Student: This site on the DUF192 domain-containing protein from Candidatus Altarchaeota mixes greasy side chains with charges and backbone groups that need hydrogen-bond partners. How can a nanobody cover the former while satisfying the latter?

The target is: MTNKTQDFAISENAKLADSFFGRFRGLMLSAPKDIVLVSPKETIAHSSIHMLFMRFPIDVIWLSSEMVVVDIQRKLKPNTMKISKPQKAAKYVVEIGHGDAGKTKIGDTLGFI

The starting nanobody is: QVQLQESGGGLVQPGGSLRLSCAASGFTGNDGYLSWVRQAPGEGREWVSSIKLSDGGIYYADSVKGRFTIARDNVKNTLYLLMDSLKSDDTAVYYCAKINFGYYFGPMTVYWGQGTQVTVSS

Here is the predicted structure of the unmutated complex.
Amino acid sequence: MTNKTQDFAISENAKLADSFFGRFRGLMLSAPKDIVLVSPKETIAHSSIHMLFMRFPIDVIWLSSEMVVVDIQRKLKPNTMKISKPQKAAKYVVEIGHGDAGKTKIGDTLGFI
Amino acid sequence: QVQLQESGGGLVQPGGSLRLSCAASGFTGNDGYLSWVRQAPGEGREWVSSIKLSDGGIYYADSVKGRFTIARDNVKNTLYLLMDSLKSDDTAVYYCAKINFGYYFGPMTVYWGQGTQVTVSS
């Protein structure tokens, strides 16, 4: 995952979740790593996440279908009982457990490596 | 009609042990997780441990792994939490909970018990 607007790599190893279990759990019970979740619909509700069964804090970047950053939340605490929601509808949810979102900001355009 | 009733909380010294019980009823099928969740003073609720009902899989938060043991007695419909090597930061209200996740990343339905107080004096 690269930040094309600011020209730096956010994650060299972030992969699309391509299974029901990836979508169901994201990074639950895993070692620190980075993943991209694909929402079933581009809505706030469908791109919301929970932090249950997480083993490490994460940075979260919400992306529109055009790969534009619509929200960022940093250092989400594992195992809290609240749901984290983006301020705008998103298609992609980037969860970063190995590193951080860096200088990425709302309005930046991202891309896959 | 999910009903969850905790018991067994109390005051213990650091390094001590305690067993919590939860009478759990009013649900059918094998969906979801029977769980322990705690709330320390001035903090939000924090997941501690779960048993997955469909396959019996057992999961712990890293903060309690190796010290706490979750168990279920299916005949009595009772969930247990055996807490060993207790620390002052384990002081919290402990809730028995049934957690059902939705088909995508955010939605969950949680049924709560009333909670039982655990105090580890320091």
């Amino acid at each position: 995952m690269t930040n094309k607007t600011q020209d730096f790599a956010i994650s060299e190893n972030a992969k699309l979740a391509d299974s029901f279990f990836g979508r169901f759990r994201g990074l639950m019970l895993s070692a620190p790593k980075d993943i991209v979740l694909v929402s079933p619909k581009e809505t706030i509700a469908h791109s919301s996440i929970h932090m249950l069964f997480m083993r490490f804090p994460i940075d979260v970047i919400w992306l529109s279908s055009e790969m534009v950053v619509v929200d960022i939340q940093r250092k989400l605490k594992p195992n809290t009982m609240k749901i984290s929601k983006p301020q705008k509808a998103a298609k992609y949810v980037v969860e970063i457990g190995h590193g951080d979102a860096g200088k990425t900001k709302i309005g930046d355009t991202l891309g896959f490596i | 009609q999910v009903q969850l009733q905790e018991s067994g909380g109390g005051l213990v010294q650091p390094g001590g042990s305690l067993r919590l019980s939860c009478a759990a009823s009013g649900f059918t099928g094998n969906d979801g997780y029977l769980s322990w969740v705690r709330q320390a003073p001035g903090e939000g609720r924090e997941w501690v441990s779960s048993i997955k009902l469909s396959d019996g899989g057992i999961y712990y938060a890293d903060s309690v792994k190796g010290r706490f043991t979750i168990a279920r007695d299916n005949v009595k419909n009772t969930l247990y939490l055996l807490m060993d090597s207790l620390k002052s930061d384990d002081t919290a209200v402990y809730y028995c909970a049934k957690i059902n996740f939705g088909y995508y990343f955010g939605p969950m339905t949680v049924y709560w018990g009333q909670g039982t107080q655990v105090t580890v004096s320091s």

Tutor: Every structure and binding effect here comes from computation, with no experimental measurement behind it. Numbering runs sequentially along each chain, not by an antibody scheme. Initially, the binder's framework meets target L52, F53 and M81, while its CDR3 loop lies along target S48 to F53.

Student: Binder Y104, in CDR3, rests against target P40 and H46. What does Y104->H do?

Tutor: The modelled interaction gets stronger, making this the incumbent. Histidine sits differently, against target R25, G26, M28 and I49, and hydrogen-bonds to target E95 and the backbone of F24 and H50. Its compact ring, able to donate and accept hydrogen bonds, probably suits this partly polar spot.

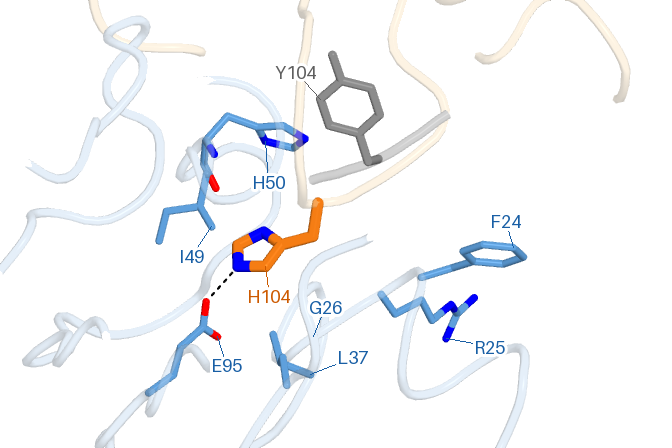
Y104->H near target F24, H50 and E95, with the old binder laid onto the new pose, the old side chain gray, the new orange and target residues blue. Each close-up shows one of several predicted models, with close polar atoms joined by dashes; only those that persist from model to model count as bonds in the text.

Student: Binder M108, also in CDR3, touches target H50, L52, M81 and I83. What about M108->L with H104->S, which replaces that ring?

Tutor: The pair ranks far lower, and the incumbent stays. No reliable pose emerges. Serine may be too short to reach target E95, though either replacement could contribute.

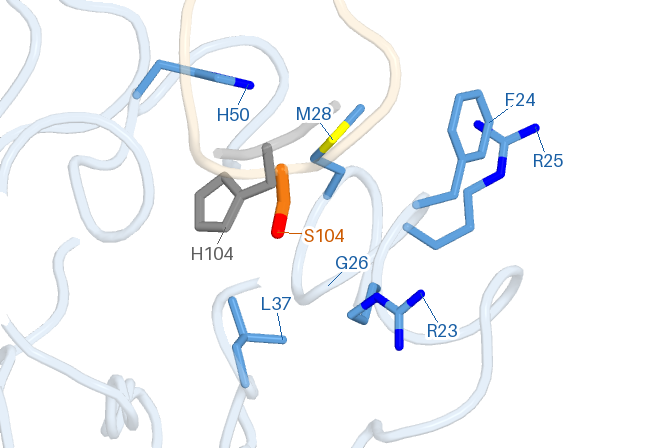
H104->S amid target F24, R25 and H50.

Student: In CDR2, binder Y59 leans on target F53. How does Y59->F fare?

Tutor: It is predicted to be tolerated, with no real gain, so tyrosine stays. Phenylalanine keeps that contact, suggesting the hydroxyl adds little.

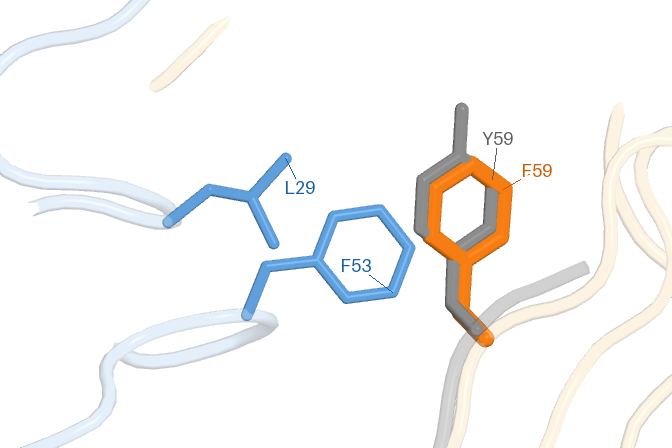
Y59->F beside target L29 and F53.

Student: Binder F101, in CDR3, covers target H50, L52 and F53, while binder H104 bonds to target E95. Suppose F101->L accompanies H104->Y?

Tutor: That is a far poorer predicted binder, with no dependable placement. Losing both aromatic packing and histidine's hydrogen bonds is a plausible cause, but their shares are unknown.

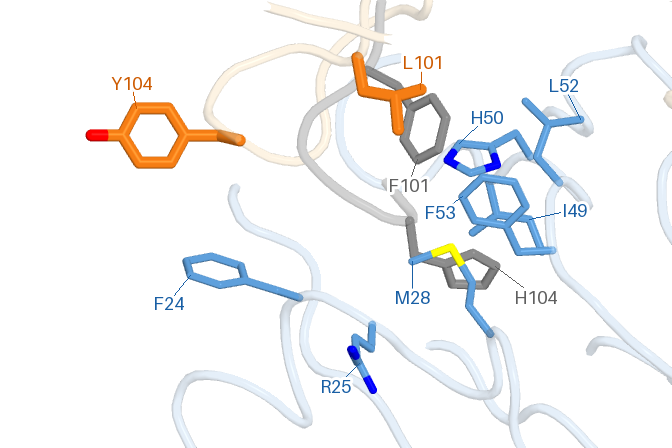
H104->Y and F101->L laid onto the earlier pose, near target F24, H50 and F53.

Student: In CDR3, I99 touches target L52 and M81, and binder Y103 touches target F24 while its backbone bonds to target H50. What follows from I99->D with Y103->D?

Tutor: The combination is computed to be unfavorable. Its geometry is uncertain, but carboxylates would presumably pay to shed water beside such hydrophobic partners.

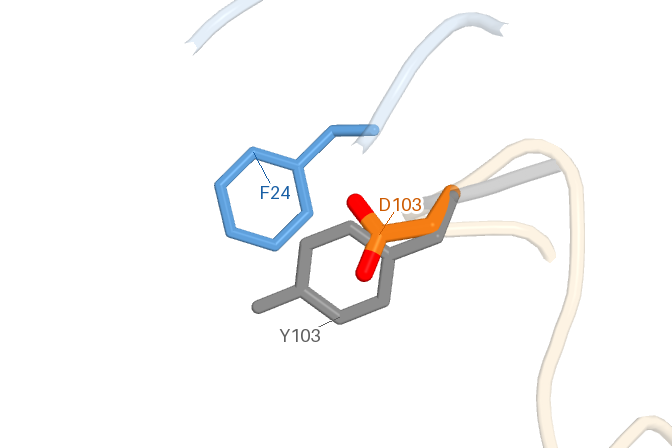
Y103->D next to target F24.

Student: And I99->M with Y103->I, facing those same partners?

Tutor: The modelled interaction gets much weaker, leaving no trustworthy contacts to explain why. Hydrophobicity alone seems insufficient, so shape may matter at one or both positions.

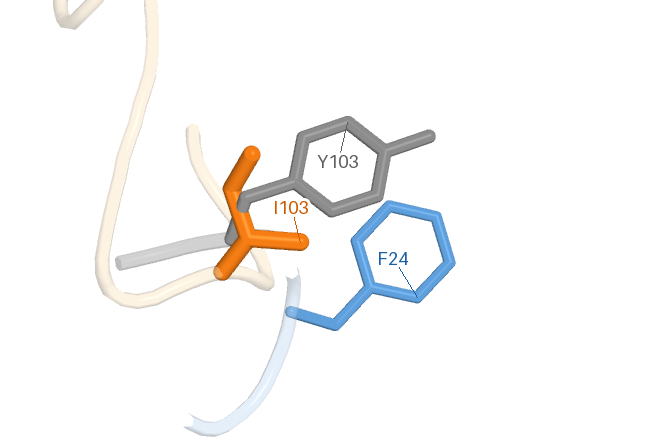
Y103->I alongside target F24.

Student: Binder Y59 still meets target F53, whereas G102 in CDR3 has no steady partner. What do Y59->L and G102->R give?

Tutor: A better predicted binder, and both carry forward. Leucine retains target F53, while arginine only grazes target F24. Binder F101 also gains target M28, and binder Y103 gains target F20. The loop may settle more snugly, though neither replacement can take sole credit.

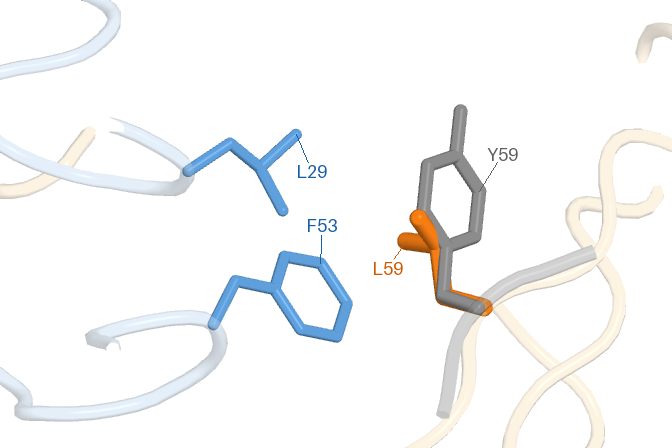
Y59->L with target L29 and F53.

Student: Binder F105, in CDR3, nestles among target L37, V38, S39, P40, S47, I49 and V93. What if F105->I joins F101->M, replacing the ring over target M28, H50, L52 and F53?

Tutor: This trial ranks lower. Methionine loses target M28. Isoleucine gains packing and a backbone hydrogen bond with target R23 but gives up L37, V38 and P40. Broad rings probably fill these surfaces better.

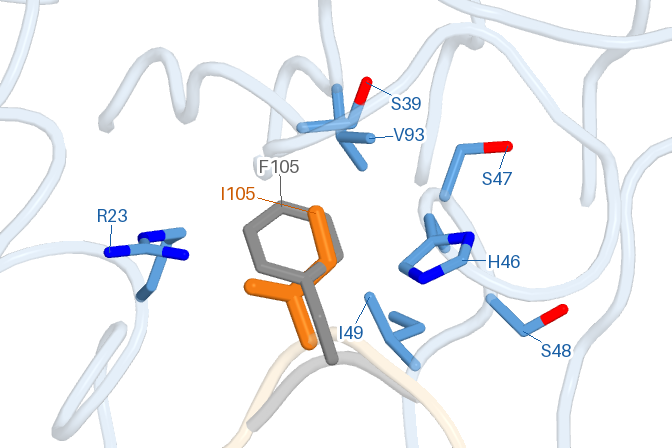
F105->I among target R23, S39, I49 and V93.

Student: Binder Y103 now touches target F20 and F24, and binder H104 still engages target E95. How about Y103->W with H104->S?

Tutor: Together they are predicted to be damaging. Tryptophan adds target R23, and serine bonds to that residue's backbone, but the link to target E95 disappears. Binder F105 also loses target S47 and V93. The new contacts apparently fail to compensate.

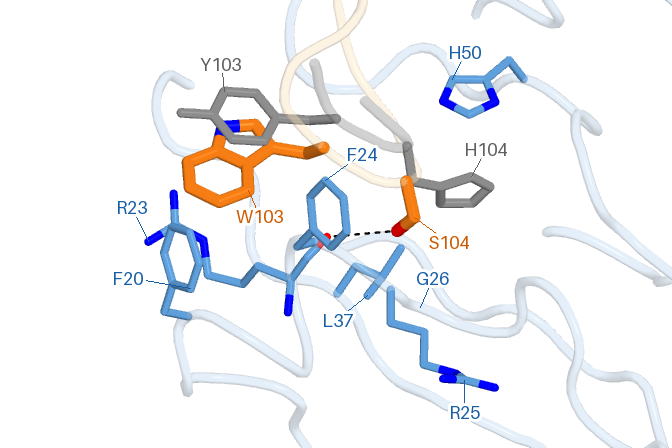
H104->S and Y103->W near target F20, R23, F24 and H50.

Student: In CDR1, binder Y33 lies against target F53. What happens with Y33->V plus H104->M, at the position facing target E95?

Tutor: The design ranks far lower and cannot be placed with confidence. Methionine lacks histidine's hydrogen-bonding nitrogens and valine lacks tyrosine's reach; either could matter.

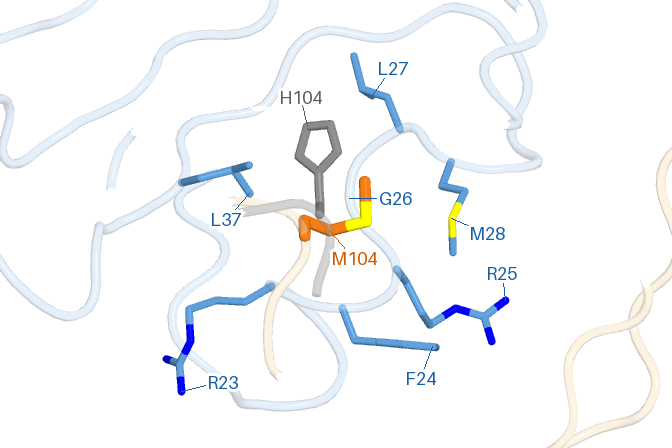
H104->M beside target F24, R25 and M28.

Student: Binder Y103 contacts target F20 and F24, and binder M108 spans target H50, L52, M81 and I83. What of Y103->M with M108->V?

Tutor: The pair is computed to be favorable and becomes the incumbent. Methionine keeps target F24 and the backbone bond to target H50, while valine keeps target H50, L52 and I83. These positions shed target F20 and M81, so the contacts do not explain the gain.

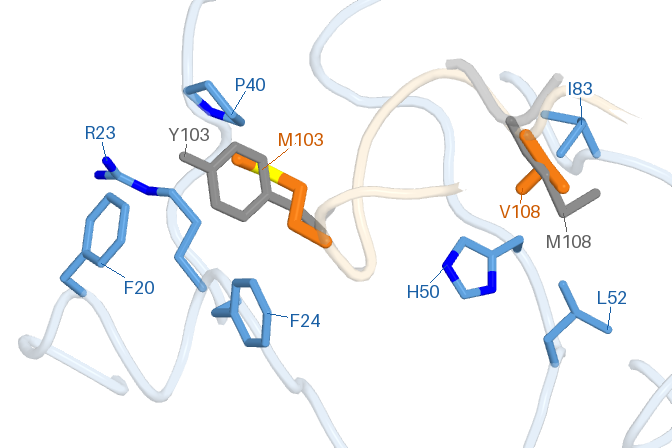
M108->V and Y103->M with target F24, H50, L52 and I83.

Student: Binder H104 sits against target G26 and I49, bonding to E95 and the backbone of F24 and H50. What does H104->F do alone?

Tutor: It is predicted to be severely damaging, and no convincing pose remains. Because this replacement comes alone, it is the clearest sign that a ring is not enough here. Histidine's polarity, smaller size or both probably count.

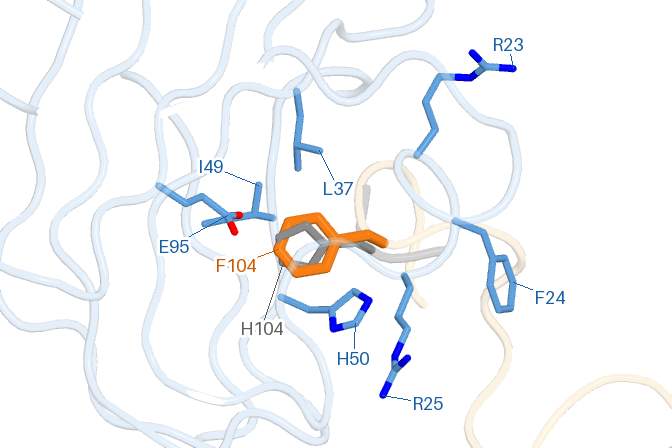
H104->F near target I49, H50 and E95.

Student: G106 in CDR3 shares a backbone hydrogen bond with target S48. What about G106->M with Y33->H, changing the ring on target F53?

Tutor: The modelled interaction gets weaker. Methionine keeps the bond and adds packing against target S48 and I83, and histidine still meets target F53, but binder V108 loses target L52. That loss, or the more polar ring, might outweigh the added packing.

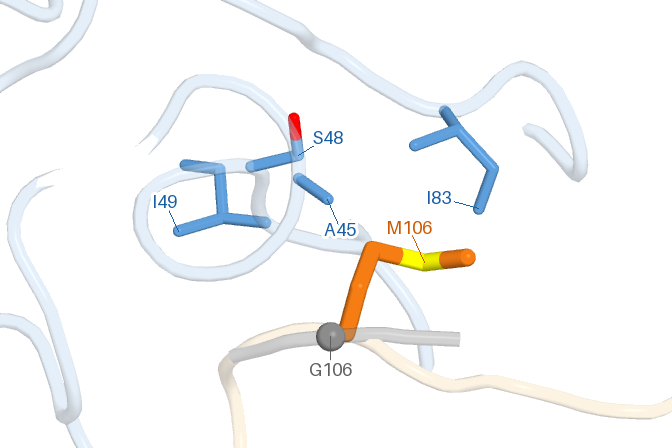
G106->M beside target S48 and I83.

Student: Binder L59 now touches target L29 and F53, and binder M103 touches target F24. What if both revert, through L59->Y and M103->Y?

Tutor: The result is a poorer predicted binder. The tyrosines keep target F53 and F24, but position 59 loses target L29, and binder F101 loses target M28. Leucine may fit that patch better, although this trial does not isolate it.

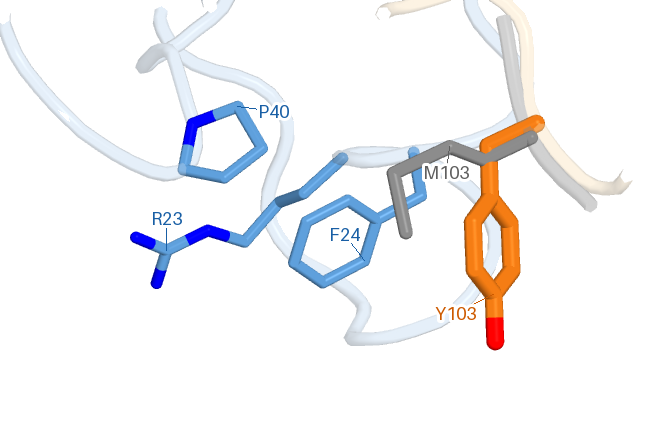
M103->Y near target R23, F24 and P40.

Student: Suppose M103->Y instead accompanies V108->L, where valine meets target H50, L52 and I83?

Tutor: It ranks about level, so the incumbent stands. Tyrosine adds target R23, while leucine loses target L52. Unless these effects cancel, both positions have some latitude, hinting that position 59 matters in the preceding trial.

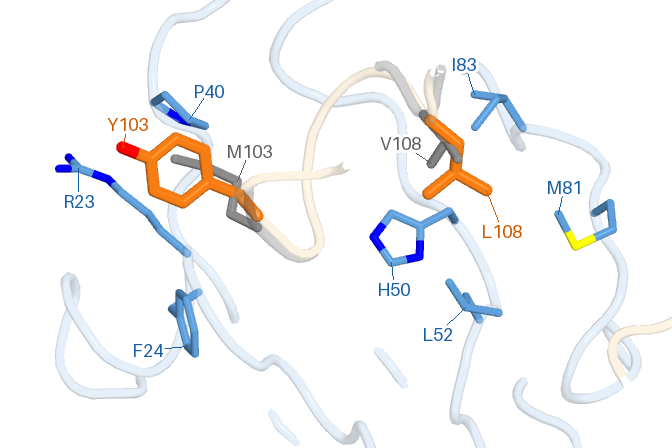
M103->Y and V108->L among target R23, F24, H50 and I83.

Student: What about G106->M, at the backbone link to target S48, with V108->M, replacing that same valine?

Tutor: This pairing is predicted to be advantageous, and both are kept. Binder M106 preserves the link and lies against target S48 and I83. Binder M108 covers target H50 and L52, and binder I99 regains target L52. The methionines may share this surface well. Since G106->M also appears in a lower-ranking pair, its companion seems to matter.

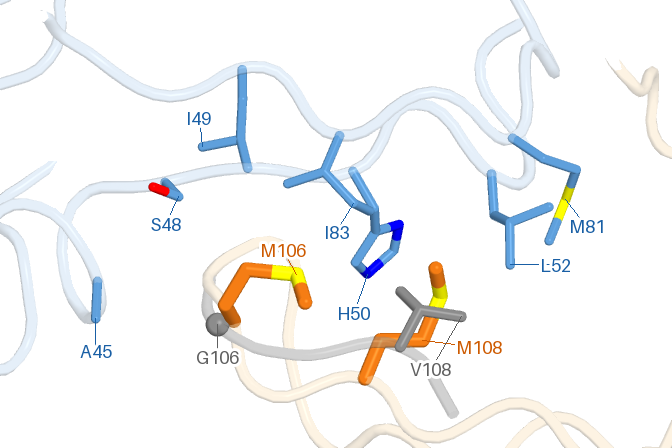
G106->M and V108->M with target S48, H50, L52 and I83.

Student: Binder F101 still covers target M28, H50, L52 and F53, and binder H104 meets target I49 and E95. How do F101->Y and H104->S fare?

Tutor: They are computed to be strongly unfavorable and are dropped. With no credible pose, the cause is uncertain, but serine may forfeit the bond to target E95 while tyrosine brings a hydroxyl into greasy surroundings.

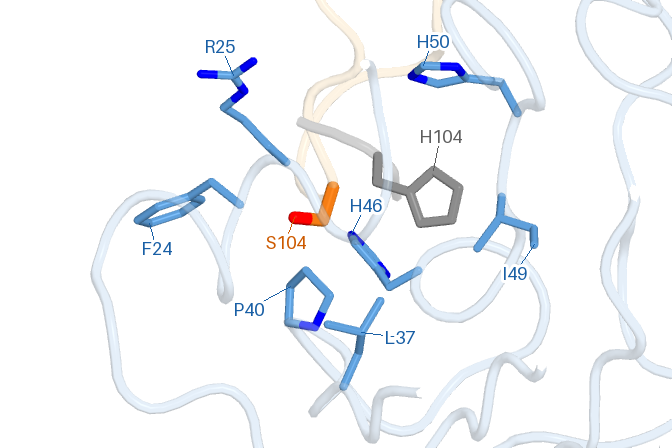
H104->S laid onto the earlier pose, near target F24, I49 and H50.

Student: Which design comes out best overall?

Tutor: The one carrying Y59->L, G102->R, Y103->M, Y104->H and G106->M, with methionine restored at 108. It is a far better predicted binder than the start, with a confidently modelled interface.

Its sequence is: QVQLQESGGGLVQPGGSLRLSCAASGFTGNDGYLSWVRQAPGEGREWVSSIKLSDGGILYADSVKGRFTIARDNVKNTLYLLMDSLKSDDTAVYYCAKINFRMHFMPMTVYWGQGTQVTVSS

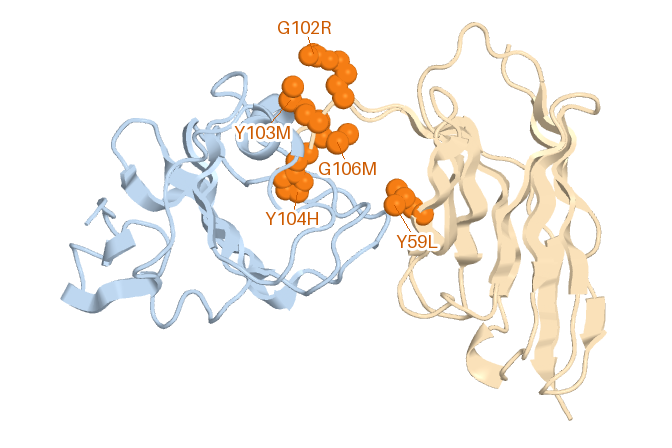
The whole final complex, with the target pale blue, the binder pale orange and side chains that differ from the start as orange spheres.

Student: So what does this target want from a binder?

Tutor: The predictions favor histidine at binder position 104, bonding to target E95 and nearby backbone, flanked by hydrophobic packing. That means phenylalanine at binder 101, over target L52 and F53, and at binder 105, against target L37, I49 and V93.

On evidence from paired replacements, they also favor leucine at binder 59 and methionines at 106 and 108, while 103 accepts methionine or tyrosine. Binder Y33 and W47 meet target F53, binder V37, R45 and W112 surround target M81, and binder D62 forms a salt bridge with target R55, though no trial varies the framework.

The predictions argue most clearly against replacing binder H104 and, less directly, against removing the rings at binder 101 and 105 or putting aspartates at 99 and 103.